# Nanobody variants against ribonuclease P protein

The target was the ribonuclease P protein component from Peptostreptococcaceae.

Target sequence: MDFEMLKKDKEFKYLYSRGKSFANKKLVMYYTYTKSDVPKIGISVSKKVGKAITRNYLRRIIKENLRNRQDLKKNINMIIIVRVGADDLDYRSMGKSLSHLFNKCKLTVNNKGDE

Starting nanobody, numbered sequentially along the chain: EVQLVESGGGLVQPGGSLRLSCAASGRTFSAYALAWYRQAPGKGRELVAGISVIGITSYADSVKGRFTISRDNAKNTLYLQMNSLRPEDTAVYYCVASRYARYRGGLIEPEGEPYWGQGTLVTVSS

Modelled complex:
């Protein structure tokens, strides 16, 4: 799906202090509904997760997973935080972990069939 | 499944201090937003302090500057340091945990179907 990156510190601070959140074993998500139809997505991978190469890989596979799905609500800004101990995720397992977050928080659009 | 057990309640004089602890079993706290609620006799439950998965804290106005919430994920323990206690702080204090949280009214609130402890009584009396 099309999305913009969250880049401004004030946008991150807003989501951390005002957003709803959910966590699973690998990831934490903060999110809020917006009036925009273009999602803004932030990705946070702390130095405690691994070396720069690993952190950049994890950011890349999150972005690719989000670009390769079409079923997310567009009126959402979010931050995806990779938890310490989640450095073993690959493209497929990241996709499963992201889907778990989105399903539990009801962030998928109702796309059953041709509706 | 998380089981939560509070401890550290008791009788204390006004101006005194207590430290409440909440131990978890079954699962680790690290994925959970945590909070302390209290319920005074004849009143509803109120959120006192909350702490997010990433350590952001919040406090009800009535306890700001007197109470400190903290977590130790390695020990699976939530704490509430209560200083300068007043008679109106008399209540049963509950530990609460959820993977879901929201910000509401200046407070980080565990949401969904949170787990609750059984409570620990704090009595502040002369």
């Amino acid at each position: 799906m099309d999305f913009e990156m969250l880049k401004k510190d004030k946008e991150f601070k807003y989501l951390y202090s005002r957003g709803k959140s959910f966590a699973n074993k690998k990831l934490v998500m903060y999110y809020t509904y917006t009036k925009s139809d273009v999602p803004k997505i932030g990705i946070s991978v702390s130095k405690k997760v691994g070396k720069a190469i690993t952190r950049n890989y994890l950011r890349r596979i999150i972005k690719e997973n989000l670009r390769n799905r079409q079923d997310l609500k567009k009126n959402i800004n979010m931050i995806i935080i990779v938890r310490v101990g989640a450095d073993d995720l690959d493209y497929r397992s990241m996709g499963k972990s992201l889907s778990h977050l989105f399903n539990k928080c009801k962030l998928t659009v109702n796309n059953k069939g041709d509706e | 499944e998380v089981q939560l057990v509070e401890s550290g309640g008791g009788l204390v004089q006004p101006g005194g201090s207590l430290r409440l602890s909440c131990a978890a079993s079954g699962r680790t706290f690290s994925a959970y937003a945590l909070a302390w609620y209290r319920q005074a006799p004849g009143k509803g439950r109120e959120l006192v302090a909350g702490i997010s998965v990433i350590g952001i804290t919040s406090y009800a106005d009535s306890v700001k500057g007197r109470f400190t919430i903290s977590r130790d994920n390695a020990k699976n323990t939530l704490y509430l340091q209560m200083n300068s206690l007043r008679p109106e702080d008399t209540a049963v204090y509950y530990c609460v945990a959820s993977r879901y949280a929201r910000y509401r009214g200046g407070l980080i609130e565990p949401e969904g179907e949170p787990y609750w402890g059984q409570g620990t009584l704090v009595t502040v009396s002369s």

All structures and outcomes here were predicted computationally, and none was tested by experiment.

## CDR2 and CDR3 at the target's aromatic residues

Round 1 combined I54V and R99I in the binder. I54 had rested against target Y16, Y30 and I81, while R99 lay against target F22 and shared a backbone hydrogen bond with A23. The variant was predicted to bind less strongly than the starting design, which remained the current lead. It could not be placed reliably on the target, and neither mutation could be blamed alone.

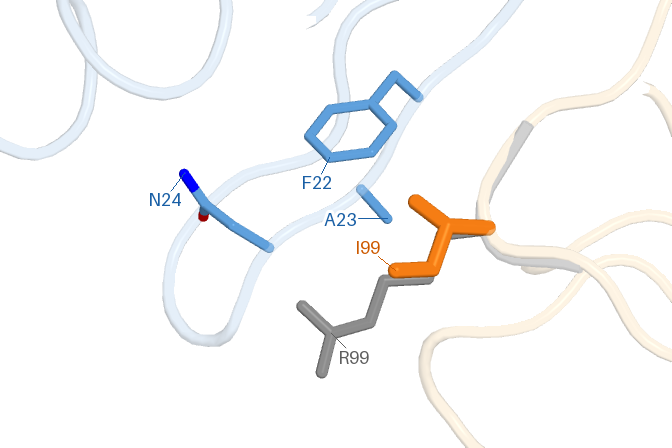
R99I overlaid on the earlier design's pose, with the old side chain gray, the new one orange and target F22, A23 and N24 blue. Only one of the repeated predictions is pictured each time, with dashes for its possible hydrogen bonds; the text counts only contacts that most of the models share.

Round 2 paired I54T, at the same hydrophobic patch, with Y100W. Binder Y100 had touched target F22 and hydrogen-bonded to the K104 backbone. Computed affinity decreased relative to the current lead. No dependable pose emerged, but threonine may have been too small and polar for the patch, or tryptophan a poor substitute for tyrosine.

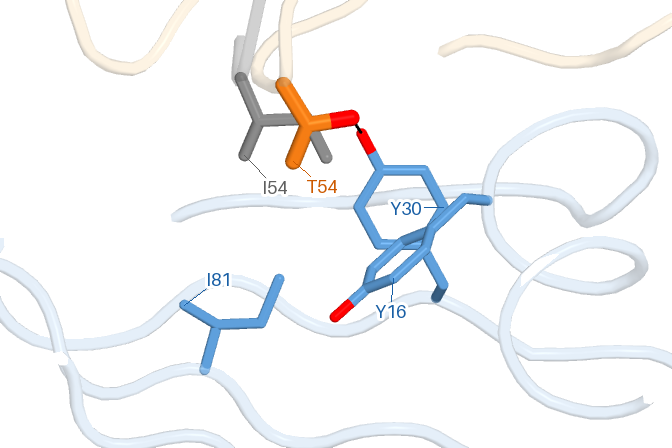
I54T beside target Y16, Y30 and I81.

Round 3 made I56W alone, replacing a contact with target Y16. The variant was a worse predicted binder than the current lead. Its placement was uncertain; perhaps the large indole ring lacked room.

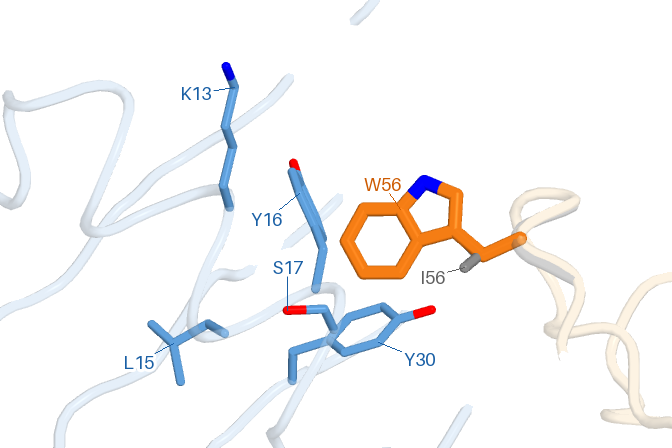
I56W overlaid on the earlier design's pose, near target Y16, S17 and Y30.

Round 4 changed both isoleucines that touched target Y16, through I54D and I56F. The binder was impaired in modelled binding against the current lead. Its contacts were unresolved, though burying a charge in a hydrophobic patch is usually costly, and phenylalanine may have crowded position 56.

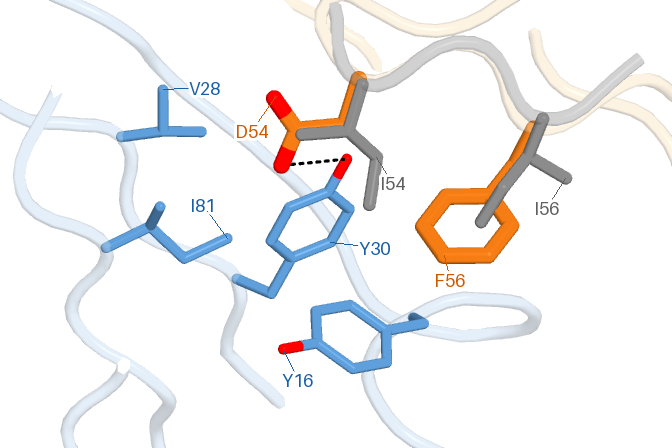
I54D and I56F with target Y16, V28, Y30 and I81.

Round 5 tested Y100I, replacing the tyrosine that met target F22 and K104. Predicted binding strength shrank, so the starting design was still the current lead. No reliable complex was obtained, but this single mutation suggested that the tyrosine's ring, hydroxyl or both mattered.

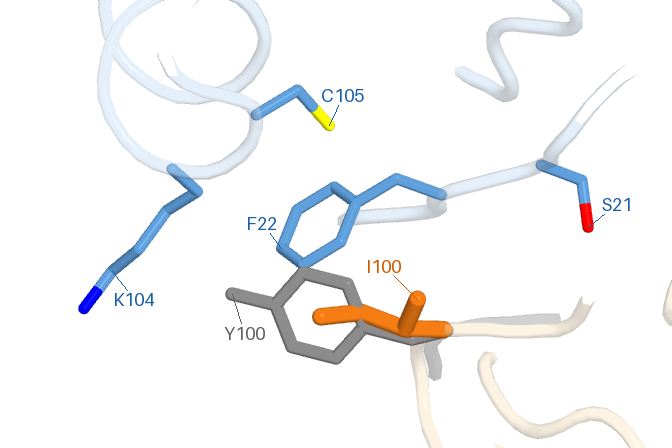
Y100I near target S21, F22, K104 and C105.

## The loops along target residues 17 to 25

Round 6 introduced A31V in CDR1 and R102H in CDR3. Binder A31 had only grazed target A23, N24 and R83, and R102 had leaned on target K20. The variant was predicted to bind far more strongly than the current lead, and both mutations were carried forward.

V31 now nestled against target N24 and K25, while H102 kept the K20 contact and hydrogen-bonded to the target's R18 backbone. Valine plausibly filled space that alanine left open, and removing arginine may have eased repulsion from this basic surface. Their contributions were not separated.

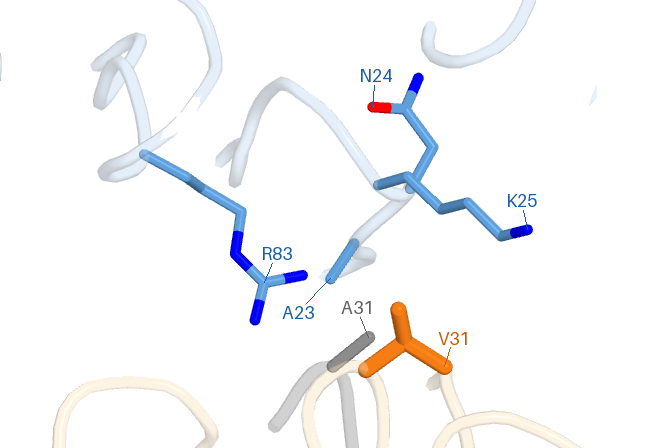
A31V among target A23, N24, K25 and R83.

Round 7 combined S30E and S52V. The backbone of binder S30 had hydrogen-bonded to target R83, and S52 had just brushed target Y30. Computed affinity fell sharply from that of the current lead. Without a trustworthy pose the cause was unclear, but offering an acid near R83 did not pay off in this pairing.

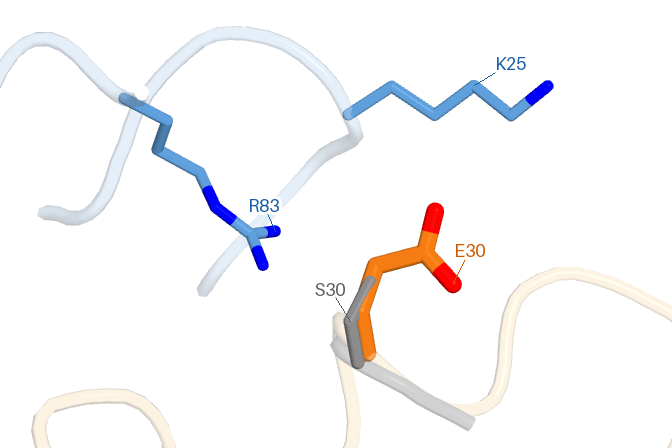
S30E near target K25 and R83.

Round 8 made A101M and Y103I. Binder A101 had paired backbone to backbone with target S21; Y103 had done so with target G19 while touching S17 and R18. The variant was a far worse predicted binder than the current lead. Those contacts all survived and M101 reached target Y30, but binder I54 lost its contact with target Y16. The longer methionine may have disturbed the seating of I54, although it was not tested alone.

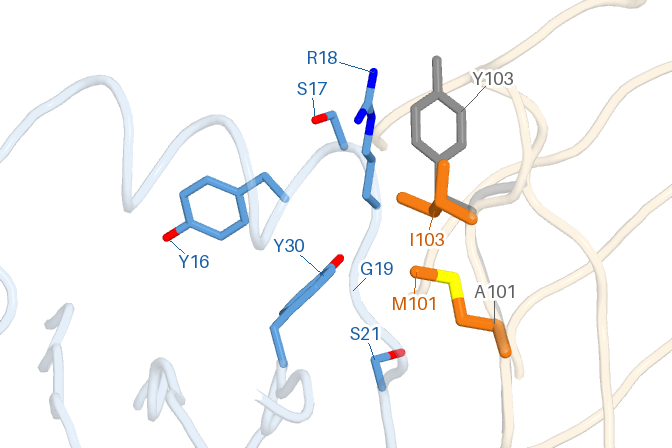
A101M and Y103I with target Y16, S17, R18, G19, S21 and Y30.

Round 9 introduced V31K and V53Q. Binder V31 had sat against target N24 and K25, and V53 against target A23. Carrying both, the binder was severely impaired in modelled binding relative to the current lead. Its position was undetermined. Lysine might have been repelled by target K25, and either longer side chain might have fitted badly.

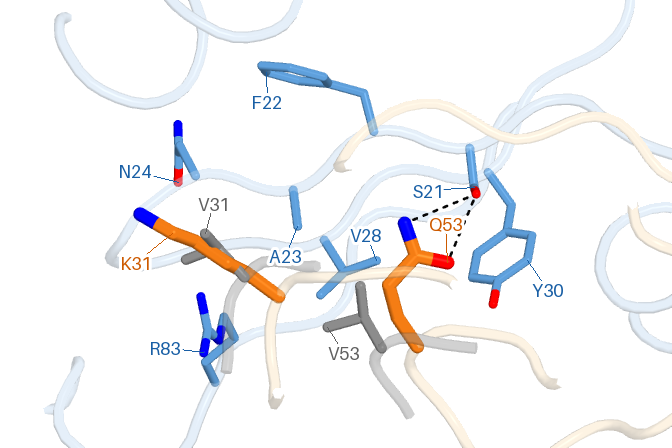
V31K and V53Q near target A23, N24, Y30 and R83.

Round 10 coupled A101L, at the backbone pairing with target S21, to H102R, which reverted the histidine contacting target R18 and K20. Expected binding strength shrank greatly against the current lead. No new contacts could be assigned with confidence; added bulk at 101 and the restored positive charge were both plausible causes.

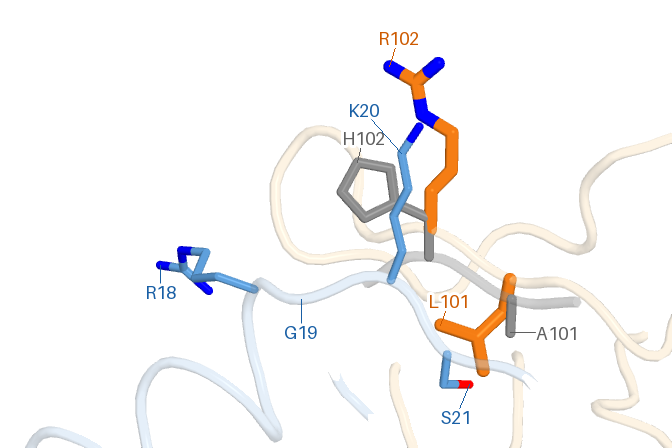
A101L and H102R alongside target R18, G19, K20 and S21.

## Around target F22 and A23

Round 11 combined I54V and R99M. In the current lead, I54 touched target Y16, Y30 and I81, while R99 touched only target F22. The variant was predicted to bind far less strongly. It had no well-defined pose. As in round 1, shortening I54 may have loosened the hydrophobic fit, but position 99 had changed too.

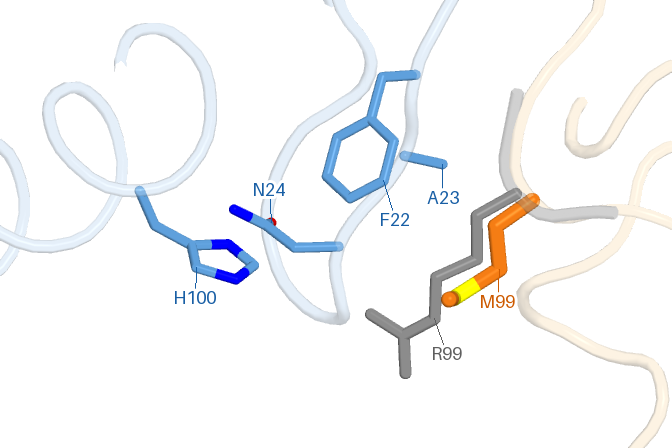
R99M near target F22, A23 and N24.

Round 12 made R99Q alone, at that same contact with target F22. Computed affinity increased, and the variant became the current lead. Q99 stayed against F22, regained the backbone pairing with target A23 seen in the starting design, and added a side-chain hydrogen bond to the A23 backbone. The neutral amide probably secured the loop to this strand while reducing positive charge near a basic target.

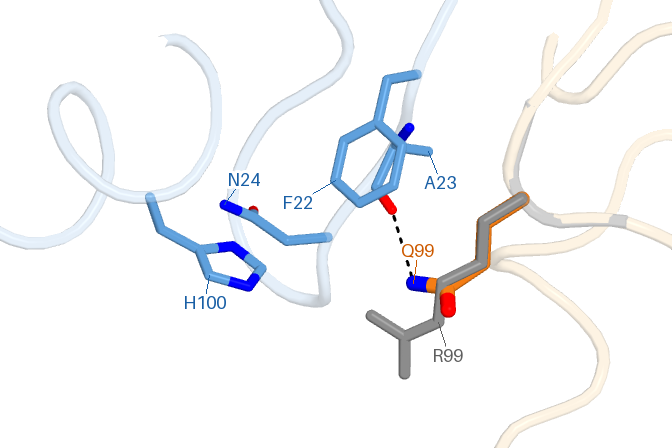
R99Q near target F22, A23 and N24.

## The CDR3 tip and target residues 16 to 22

Round 13 paired Y100R with Y103L. Binder Y100 had lain against target F22 and K104 and hydrogen-bonded to the latter's backbone, while Y103 had covered target S17 and R18. The variant was a much worse predicted binder than the current lead. R100 kept F22 and the hydrogen bond but no longer rested against K104, and L103 touched only S17. Lost packing, or repulsion between arginine and target K104, could have been responsible.

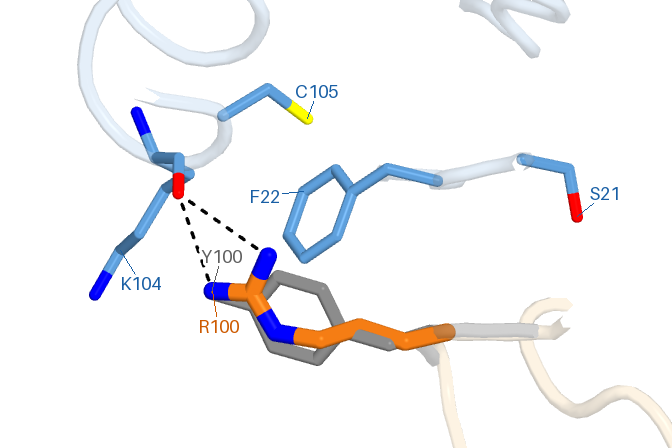
Y100R with target S21, F22, K104 and C105.

Round 14 introduced A101Y and H102Y, where the binder had a backbone bond to target S21 and a contact with target K20. Modelled binding was greatly impaired in relation to the current lead. The geometry was too uncertain to interpret, though the result again fitted a shortage of room at position 101.

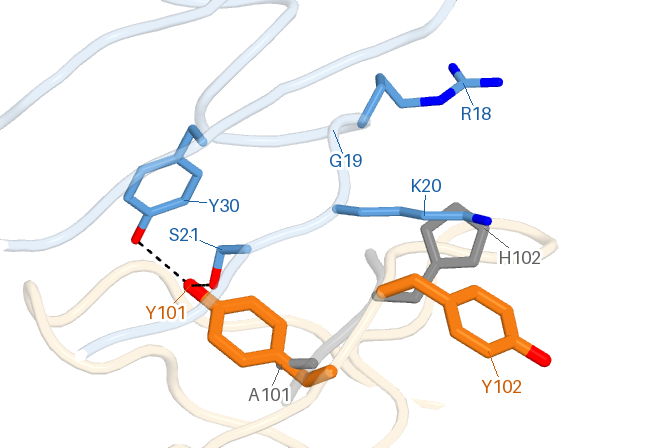
A101Y and H102Y near target R18, G19, K20, S21 and Y30.

Round 15 combined I56G and Y103V. By then binder I56 only skimmed target Y16, while Y103 still met target S17 and R18. Predicted binding strength grew, and the variant became the current lead. G56 made no lasting target contact; V103 kept both contacts and formed a backbone hydrogen bond with target G19. Smaller side chains may have let the loops settle, but neither mutation could be credited alone.

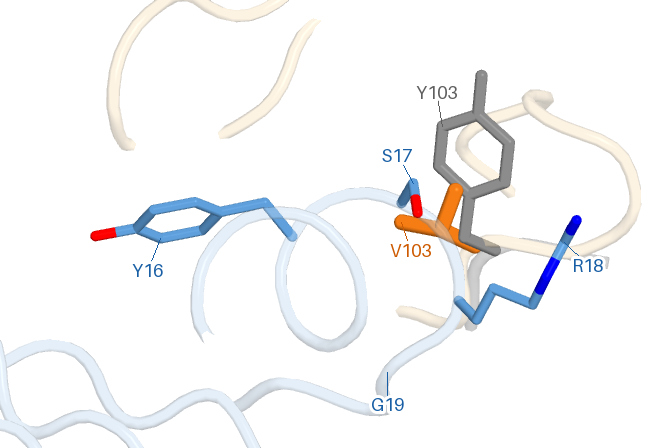
Y103V beside target Y16, S17, R18 and G19.

## The whole interface

The best design came from round 15 and carried A31V, I56G, R99Q, R102H and Y103V. It was predicted to bind far more strongly than the starting design, with a confidently modelled interface.

Final sequence: EVQLVESGGGLVQPGGSLRLSCAASGRTFSVYALAWYRQAPGKGRELVAGISVIGGTSYADSVKGRFTISRDNAKNTLYLQMNSLRPEDTAVYYCVASQYAHVRGGLIEPEGEPYWGQGTLVTVSS

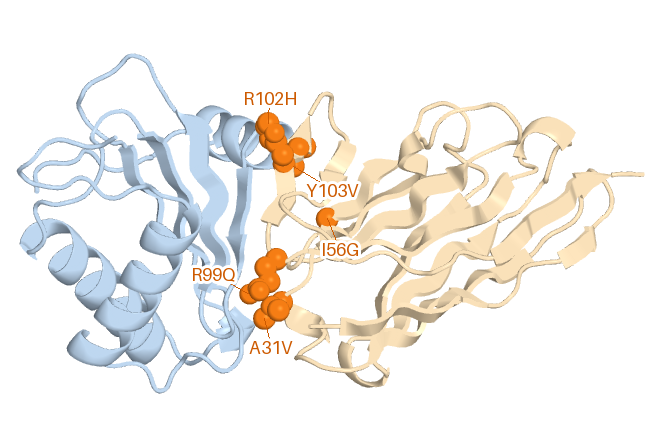
The final complex, with the target pale blue, the binder pale orange and side chains that differ from the start as orange spheres.

The predictions favored a CDR3 held by backbone hydrogen bonds from binder positions 99, 101 and 103 to target A23, S21 and G19. Single mutations supported a neutral amide at 99 and tyrosine at 100, against target F22 and K104. Paired mutations pointed less directly to a small alanine at 101, histidine at 102 and a compact valine at 103.

Outside CDR3, they favored isoleucine at 54 against target Y16, Y30 and I81, valines at 31 and 53 beside target residues 23 to 25, serine at 30 by target R83, and little bulk at 56. Features to avoid, mostly inferred from paired mutations, were large side chains at 56 or 101, shorter or polar ones at 54, and positive charges at 31, 100 or 102, each next to a target lysine.